# A nanobody against a bacterial guanylate cyclase domain protein

The surface this nanobody covers is a patchwork of short helical stretches and loops, mostly near the C-terminal end of its target, a bacterial guanylate cyclase domain-containing protein. It mixes greasy side chains, acidic ones and exposed backbone. Every structure and binding change here is computed by a structure prediction model, and none is measured.

The target: MRLAQAVLVIVDISGYTDFIVKREVSLLHAEQIISELLEAMIDRAEHPLVLNKLEGDAAFLYREIDGEPRPVVHDVLAQLHVLFEAFAVCLGRIEVARSNCDCSACANVGGLRLKAFVHAGEIAIKQVRQFEELAGEPVILVHRLMKNHVSGREYVLLTDQIVRAWPDARMVGAEHGEIFEGVGELVLRVLAPTELPVRADPPFPG

The starting nanobody: QVQLVETGGGLVQPGGSLRLSCTASGFTVSDYNMTWYRQAPGKQRELVAVIFRDGGRTNYTDSVRGRFTISRDNTKNMVYLQMNSLKPEDTAVYYCNVLGRISWGQGTQVTVSS

Co-folded model of the target and the binder:
């Protein structure tokens, strides 16, 4: 077990309620669609993000901070933009591939969106049997961010710890106050995915 | 090759105006959130204005709000910063960039002095 400073990221596929499966065929197609979307994002997460675990229709990722936080946070946020793009591309392909299927999951795939939650703090990294586990207050907090009152299905939530490392966030998103049980009131920054920083070579491959 | 070239700086008296231009090549400015930053002597570079790709919405740091206007011309692939009611505190090198990009051009010097 060791202590580390880390950036913590959860990406969560929203719209699942409208995606609900009432039949076996719909369930299989729903899980195939969710798995394809998660895999598309995970395939683009490496460098700098590390996948810790899948949590239903969400992925929990992190990056240790080995020095100054600002370069690490910026790199993570830029990679998060790439994940949102990978999600959108994959969603488009799935919509075409499943356009002739009438099941509830395939009919509603176009309504799926992605949310992201980004926090930073000191965590414990430990081994429990064969599993690497992350623990600590920051891990608890980033998961609690998922239950919030932000309207819409597509956004990025940043805690103040992230905004301190990327102050431009104060110019690009909107302030959002949220009260969390056991934590109190937090001031969060809500961004659209298009407001995330881009990598140094900004033309994205077509 | 991505390239951003800033022009239009100069010496101006307090209360005066300047229009900065940014010529972009290697990408389409309307696909990105475009920015102006400035760096005064001995200070860190700060974000001054942003124009967002979705709908062309804009934002400004408090010290320039109401005096500076960011705009773009998609047909010329250019971004502008109209600076009115200039103050000595606005003296800086001004840089055009894509939001989040860490490579910088040479910038254009703006000096506001009596």
């Amino acid at each position: 077990m060791r202590l580390a400073q880390a950036v913590l990221v959860i990406v969560d596929i929203s719209g699942y309620t409208d995606f609900i499966v009432k039949r076996e065929v719909s369930l299989l197609h729903a899980e195939q669609i969710i798995s394809e979307l998660l895999e598309a994002m995970i395939d683009r997460a490496e460098h700098p993000l590390v996948l810790n675990k899948l949590e239903g229709d969400a992925a929990f990722l992190y990056r240790e901070i080995d020095g100054e936080p600002r370069p690490v946070v910026h790199d993570v946020l830029a990679q998060l933009h790439v994940l949102f793009e990978a999600f959108a591309v994959c969603l488009g392909r799935i919509e075409v591939a499943r356009s002739n299927c009438d099941c509830s999951a395939c009919a509603n795939v176009g309504g799926l969106r992605l949310k992201a939650f980004v926090h930073a703090g000191e965590i414990a990294i430990k081994q429990v049997r064969q599993f690497e586990e992350l623990a600590g207050e920051p891990v608890i907090l980033v998961h609690r961010l998922m239950k919030n009152h932000v309207s819409g299905r597509e956004y990025v939530l940043l805690t103040d710890q992230i905004v301190r490392a990327w102050p431009d966030a104060r110019m690009v998103g909107a302030e959002h106050g949220e009260i969390f049980e056991g934590v109190g009131e937090l001031v969060l920054r809500v961004l659209a995915p298009t407001e995330l920083p881009v990598r140094a070579d900004p033309p994205f491959p077509g | 090759q991505v390239q951003l070239v800033e022009t239009g700086g100069g010496l101006v008296q307090p209360g005066g105006s300047l229009r900065l231009s940014c010529t972009a090549s290697g990408f389409t400015v309307s696909d990105y959130n475009m920015t102006w930053y400035r760096q005064a002597p001995g200070k860190q570079r700060e974000l001054v204005a942003v124009i967002f790709r979705d709908g062309g919405r804009t934002n400004y740091t408090d010290s320039v709000r109401g005096r500076f206007t960011i705009s773009r011309d998609n047909t010329k692939n250019m971004v502008y910063l109209q600076m009115n009611s200039l103050k000595p505190e606005d003296t800086a090198v001004y840089y055009c960039n894509v939001l989040g990009r860490i490579s910088w051009g040479q910038g254009t010097q703006v000096t506001v002095s009596s």

Numbering runs sequentially along each chain, with no antibody scheme. Each mutant makes one swap in the incumbent, the best design so far, and is compared with it.

## CDR2 and CDR3

The binder's R57, in CDR2, forms a salt bridge with the target's E195. Does R57Y make the binder less sticky? Yes, far less, by prediction. The model cannot place this mutant confidently, perhaps because tyrosine has no charge to offer the glutamate.

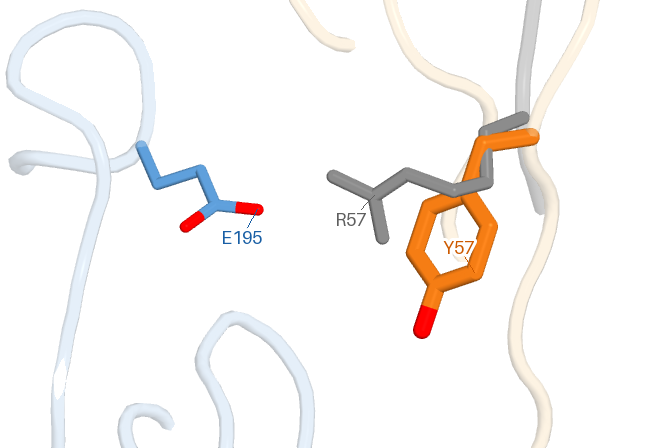
R57Y, overlaid on the earlier pose near E195, with the old side chain gray, the new one orange and the target blue. Each close-up shows one of several predicted models, with close polar atoms joined by dashes; the description keeps to bonds found in a majority of the models.

In CDR3, L99 rests against the target's V172. Does L99Q improve, impair or maintain binding? It likely impairs it badly. No reliable pose emerges, and a polar amide is plausibly a poor partner for valine.

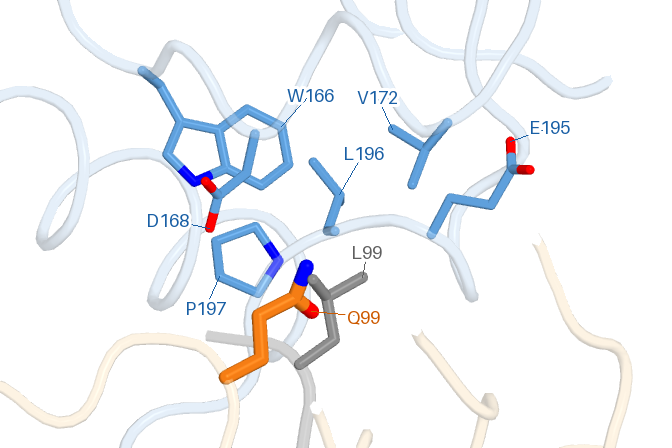
L99Q among the target's W166, D168, V172, L196 and P197.

How does binding shift when R57W replaces the arginine paired with E195? The prediction shifts sharply downward. The pose is again uncertain, suggesting that a bigger ring is no substitute for the charge.

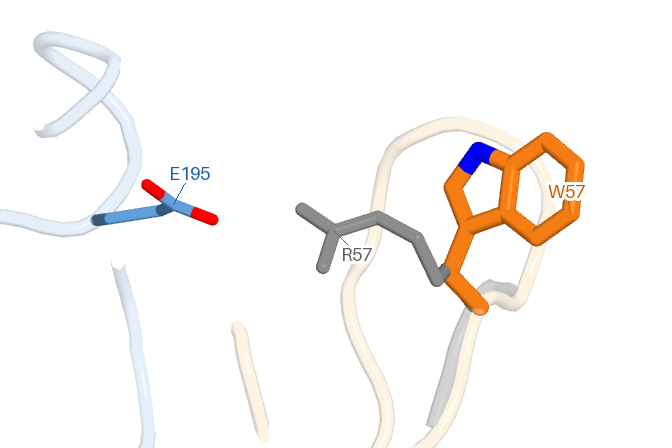
R57W, overlaid on the earlier pose beside E195.

CDR3's I102 only grazes the target's H74. Does I102L push affinity up or down? Up, the model says, and L102 is carried forward. Leucine settles against H74, probably because branching farther from the backbone suits the approach to that ring.

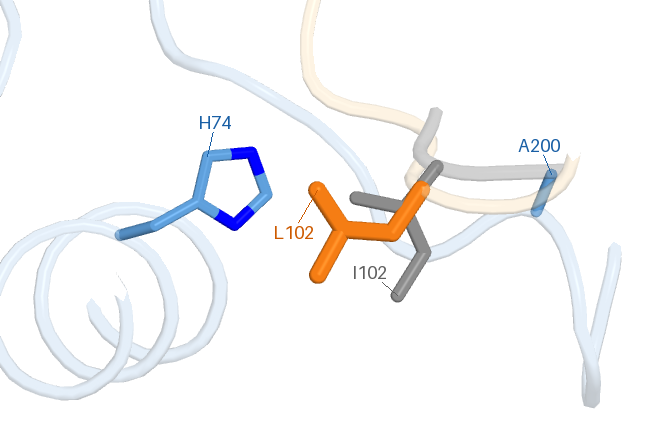
I102L with the target's H74 and A200.

F52, in CDR2, lies against the target's V172 and E195. Is F52Y a stronger binder or a weaker one? A much weaker one, as modelled. Tyrosine keeps V172 and hydrogen-bonds to the backbone of the target's M171, while contact with E195 passes to the binder's L99. The new bond may not repay the cost of fitting a hydroxyl here.

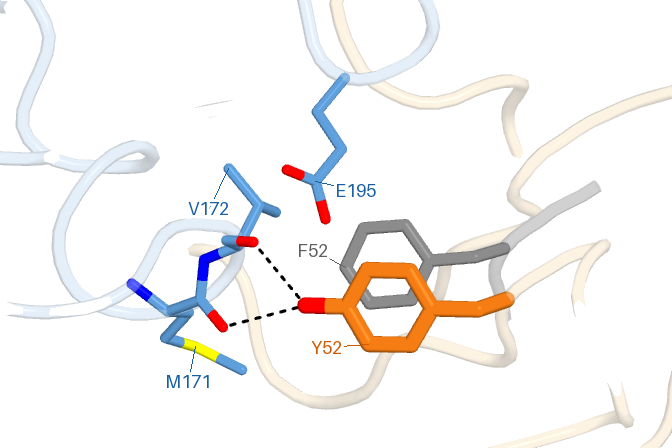
F52Y beside the target's M171, V172 and E195.

How does F52L fare, with leucine replacing the ring that touches V172 and E195? It is predicted to fare far worse, and finds no dependable pose. Together with tyrosine, this suggests the site wants phenylalanine's particular shape and nonpolar edge.

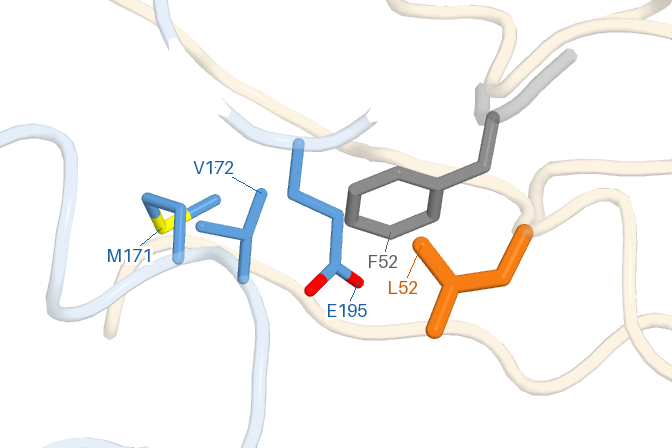
F52L with the target's M171, V172 and E195.

## CDR1, CDR2 and the target's tail

In the incumbent, CDR1's Y32 touches the target's V198. Does Y32M make the binder less sticky? No, it is expected to be stickier, and M32 stays. Methionine lies along V198, R199 and A200, perhaps because a flexible chain follows this loop better than a ring. Nearby, the binder's F27 reaches A200, N33 gains a hydrogen bond to the L196 backbone, and R53 moves from T194 to V198.

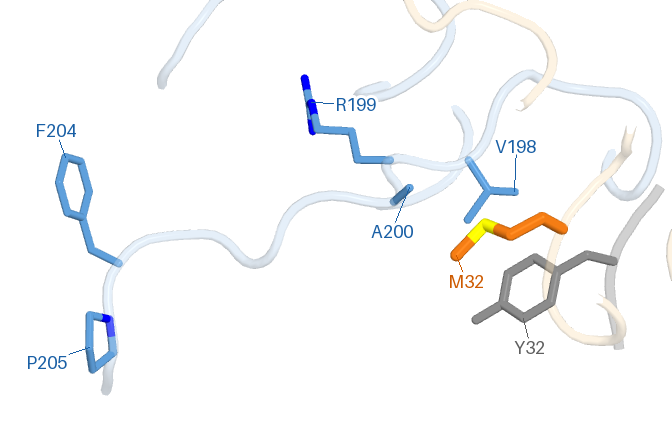
Y32M along the target's V198, R199, A200, F204 and P205.

CDR2's R53 now leans on V198. Does R53K improve, impair or maintain binding? It likely impairs it. Lysine touches T194 instead, the binder's M32 loses V198, and its V2 and F27 lose A200. Positive charge alone seems insufficient.

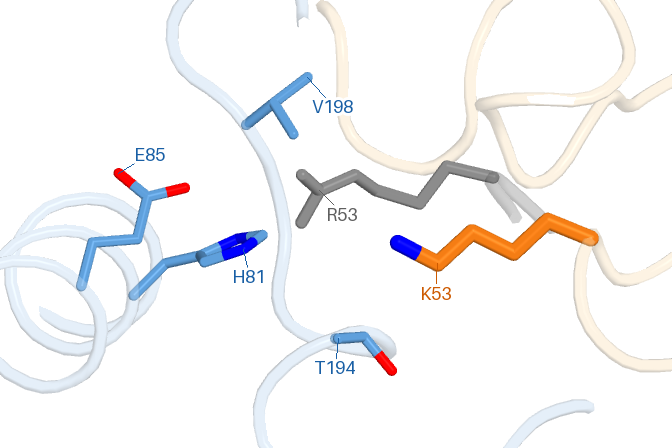
R53K with the target's H81, E85, T194 and V198.

R57 still pairs with E195, so how does binding shift with R57S? Steeply downward, in the model. Serine makes no lasting contact, and F27 lets go of A200. A small neutral side chain apparently does no better at replacing the salt bridge than a ring.

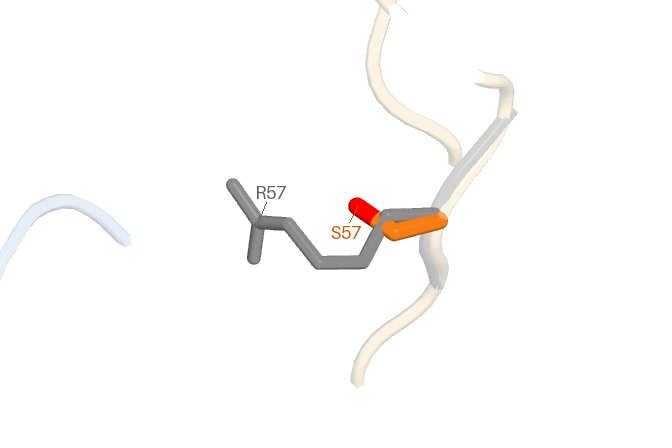
R57S, with the old binder overlaid on the new pose and no target residue close enough to draw.

Does R53S, which shortens the side chain resting on V198, push affinity up or down? Computed affinity goes down. Serine holds no steady contact. Although the binder's T61 picks up M171, V2 loses A200 and D201, and F27 loses A200. As with lysine, removing arginine seems to loosen the hold on the tail.

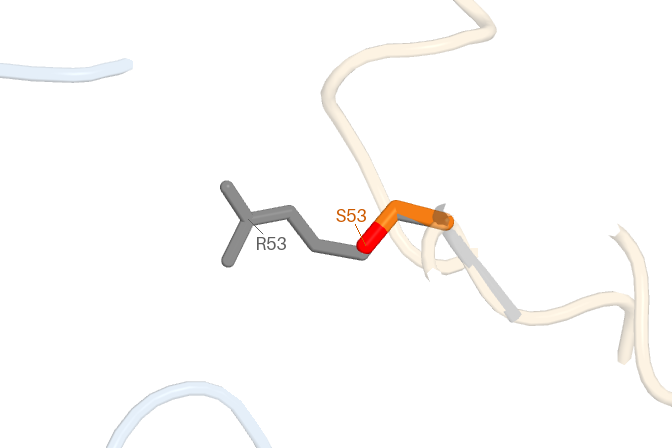
R53S, with the old binder overlaid on the new pose and no target residue within drawing range.

CDR1's N33 hydrogen-bonds to the target's backbone at T194 and L196. Is N33S a stronger binder or a weaker one? A weaker one, by prediction. Serine merely brushes T194, and is probably too short to make asparagine's bonds.

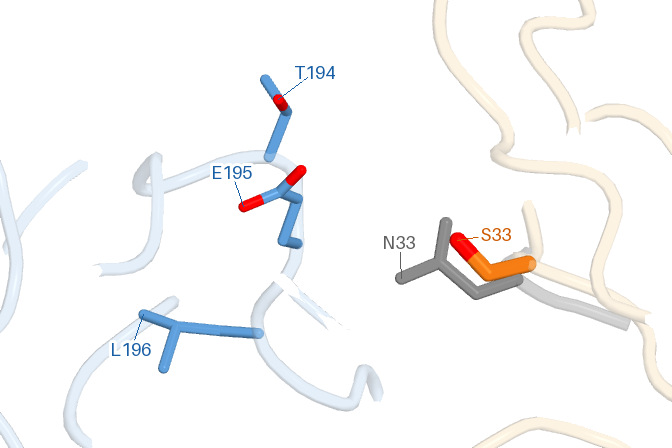
N33S beside the target's T194, E195 and L196.

How does N33L fare in place of those same two backbone bonds? Far worse, the model predicts, with no trustworthy pose. Leucine is about asparagine's size but its side chain cannot hydrogen-bond, so it may leave the target's polar backbone covered and unpartnered.

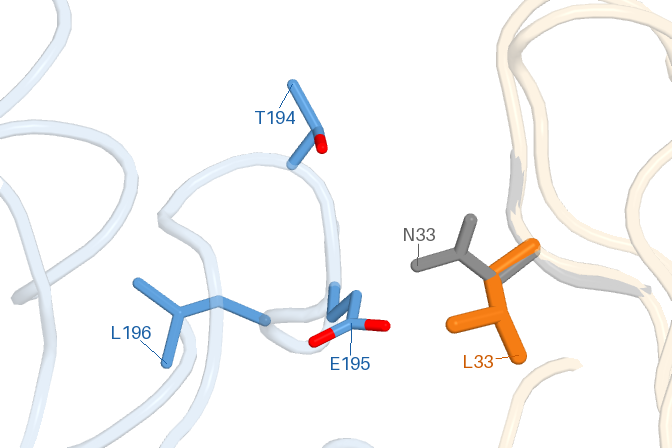
N33L, overlaid on the earlier pose near T194, E195 and L196.

R57D reverses the charge that pairs with E195. Does the binder become less sticky? Yes, much less, as computed. Aspartate finds no stable partner, and R53 slips off V198. Repulsion may contribute, but losing the salt bridge is what all the swaps here share.

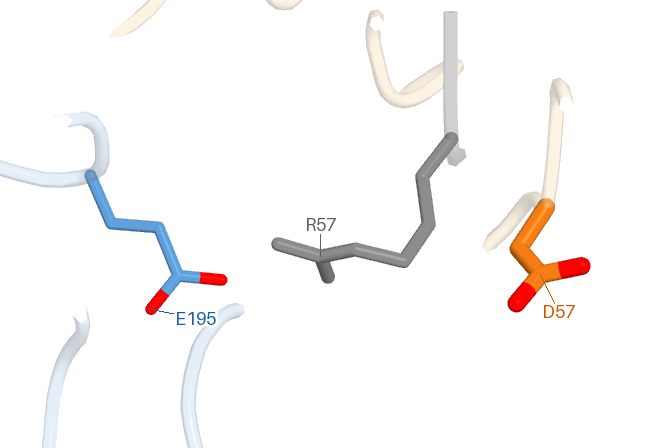
R57D with the target's E195.

M32 lies along V198, R199 and A200. Does M32E improve, impair or maintain binding? It likely impairs it severely. Glutamate only skims V198 and the target's P202. The binder's R101 gains A200, but V2 and F27 lose it, and V2 also loses D201. A charge seems ill suited to this largely nonpolar contact, even with R199 nearby.

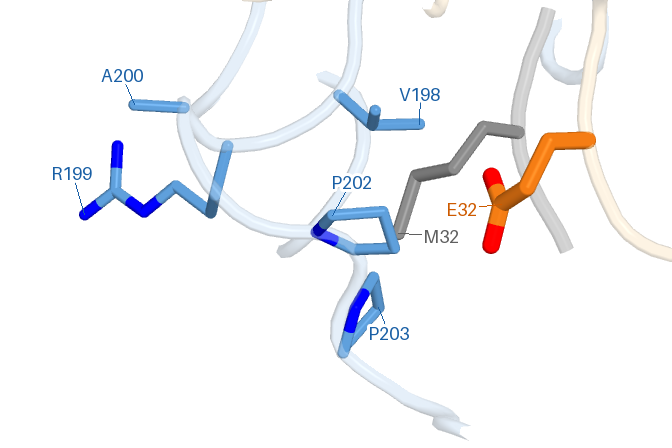
M32E near the target's V198, R199, A200, P202 and P203.

## CDR3 between W166 and H74

L99 currently touches the target's W166 and V172. How does binding shift with L99F? The prediction shifts upward, and this mutant becomes the incumbent. Phenylalanine keeps both contacts and adds D168, L196 and P197. The backbones of F99 and R101 hydrogen-bond to the V198 backbone, R101 touches A200, and the binder's V50 meets M171. V2 and F27 give up A200, and M32 gives up R199. The larger ring probably fills a greasy hollow and steadies the tail against CDR3.

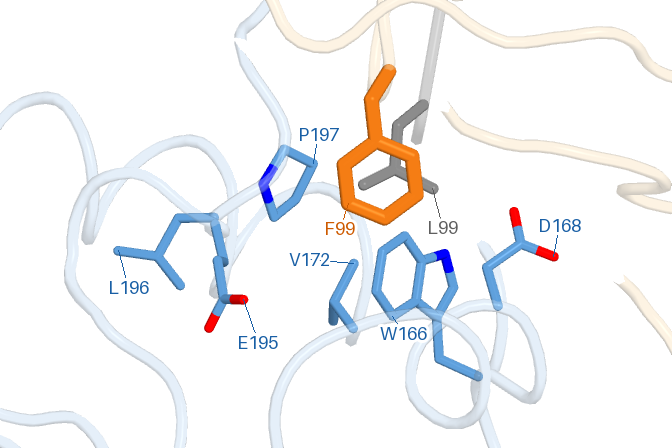
L99F among the target's W166, D168, V172, L196 and P197.

L102 sits against H74. Does L102F push affinity up or down? Far down, according to the model. The ring still touches H74, but F99 loses L196, and both backbone bonds to V198 vanish. Extra bulk here may push CDR3 out of register with the tail.

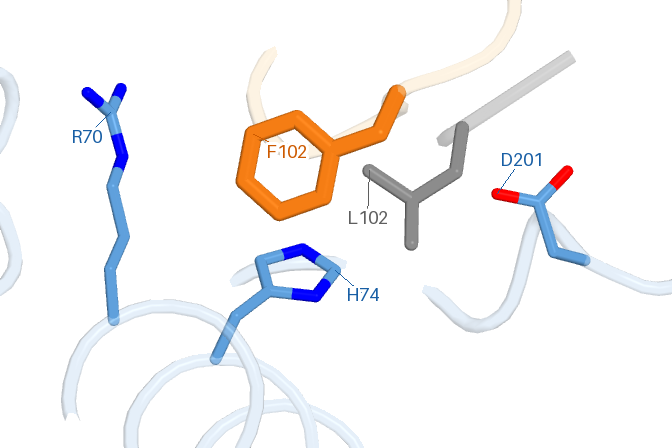
L102F with the target's R70, H74 and D201.

## The whole interface

The best design carries I102L, Y32M and L99F, and is predicted to bind far better than the start, with a confidently modelled interface.

Its sequence: QVQLVETGGGLVQPGGSLRLSCTASGFTVSDMNMTWYRQAPGKQRELVAVIFRDGGRTNYTDSVRGRFTISRDNTKNMVYLQMNSLKPEDTAVYYCNVFGRLSWGQGTQVTVSS

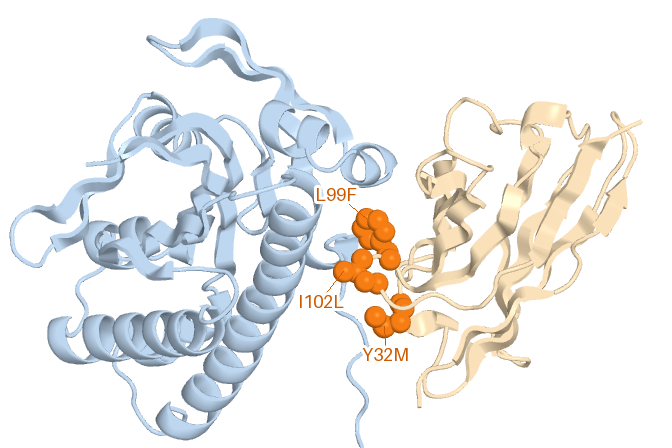
The final complex, with the target pale blue, the binder pale orange and the changed side chains as orange spheres.

What does this target want? The predictions favor a nonpolar center, with the binder's F99 filling the hollow around the target's W166, V172, L196 and P197, and F52 covering V172 and E195. At the edges they favor flexible M32 against V198, and leucine at 102, over isoleucine or phenylalanine, against H74.

They also favor keeping the binder's arginine at 57 for the salt bridge with E195, asparagine at 33 for the T194 backbone, and arginine at 53, which ends up against T194. Other modelled contacts go untested by swaps, including those from the binder's Y37 to D168, N59 to M171, G100 to H74 and R101 to D201.

The changes to avoid, by these predictions, are neutral or acidic residues at 57, lysine or serine at 53, serine or leucine at 33, tyrosine or leucine at 52, glutamate at 32, glutamine at 99, and a bulky ring at 102.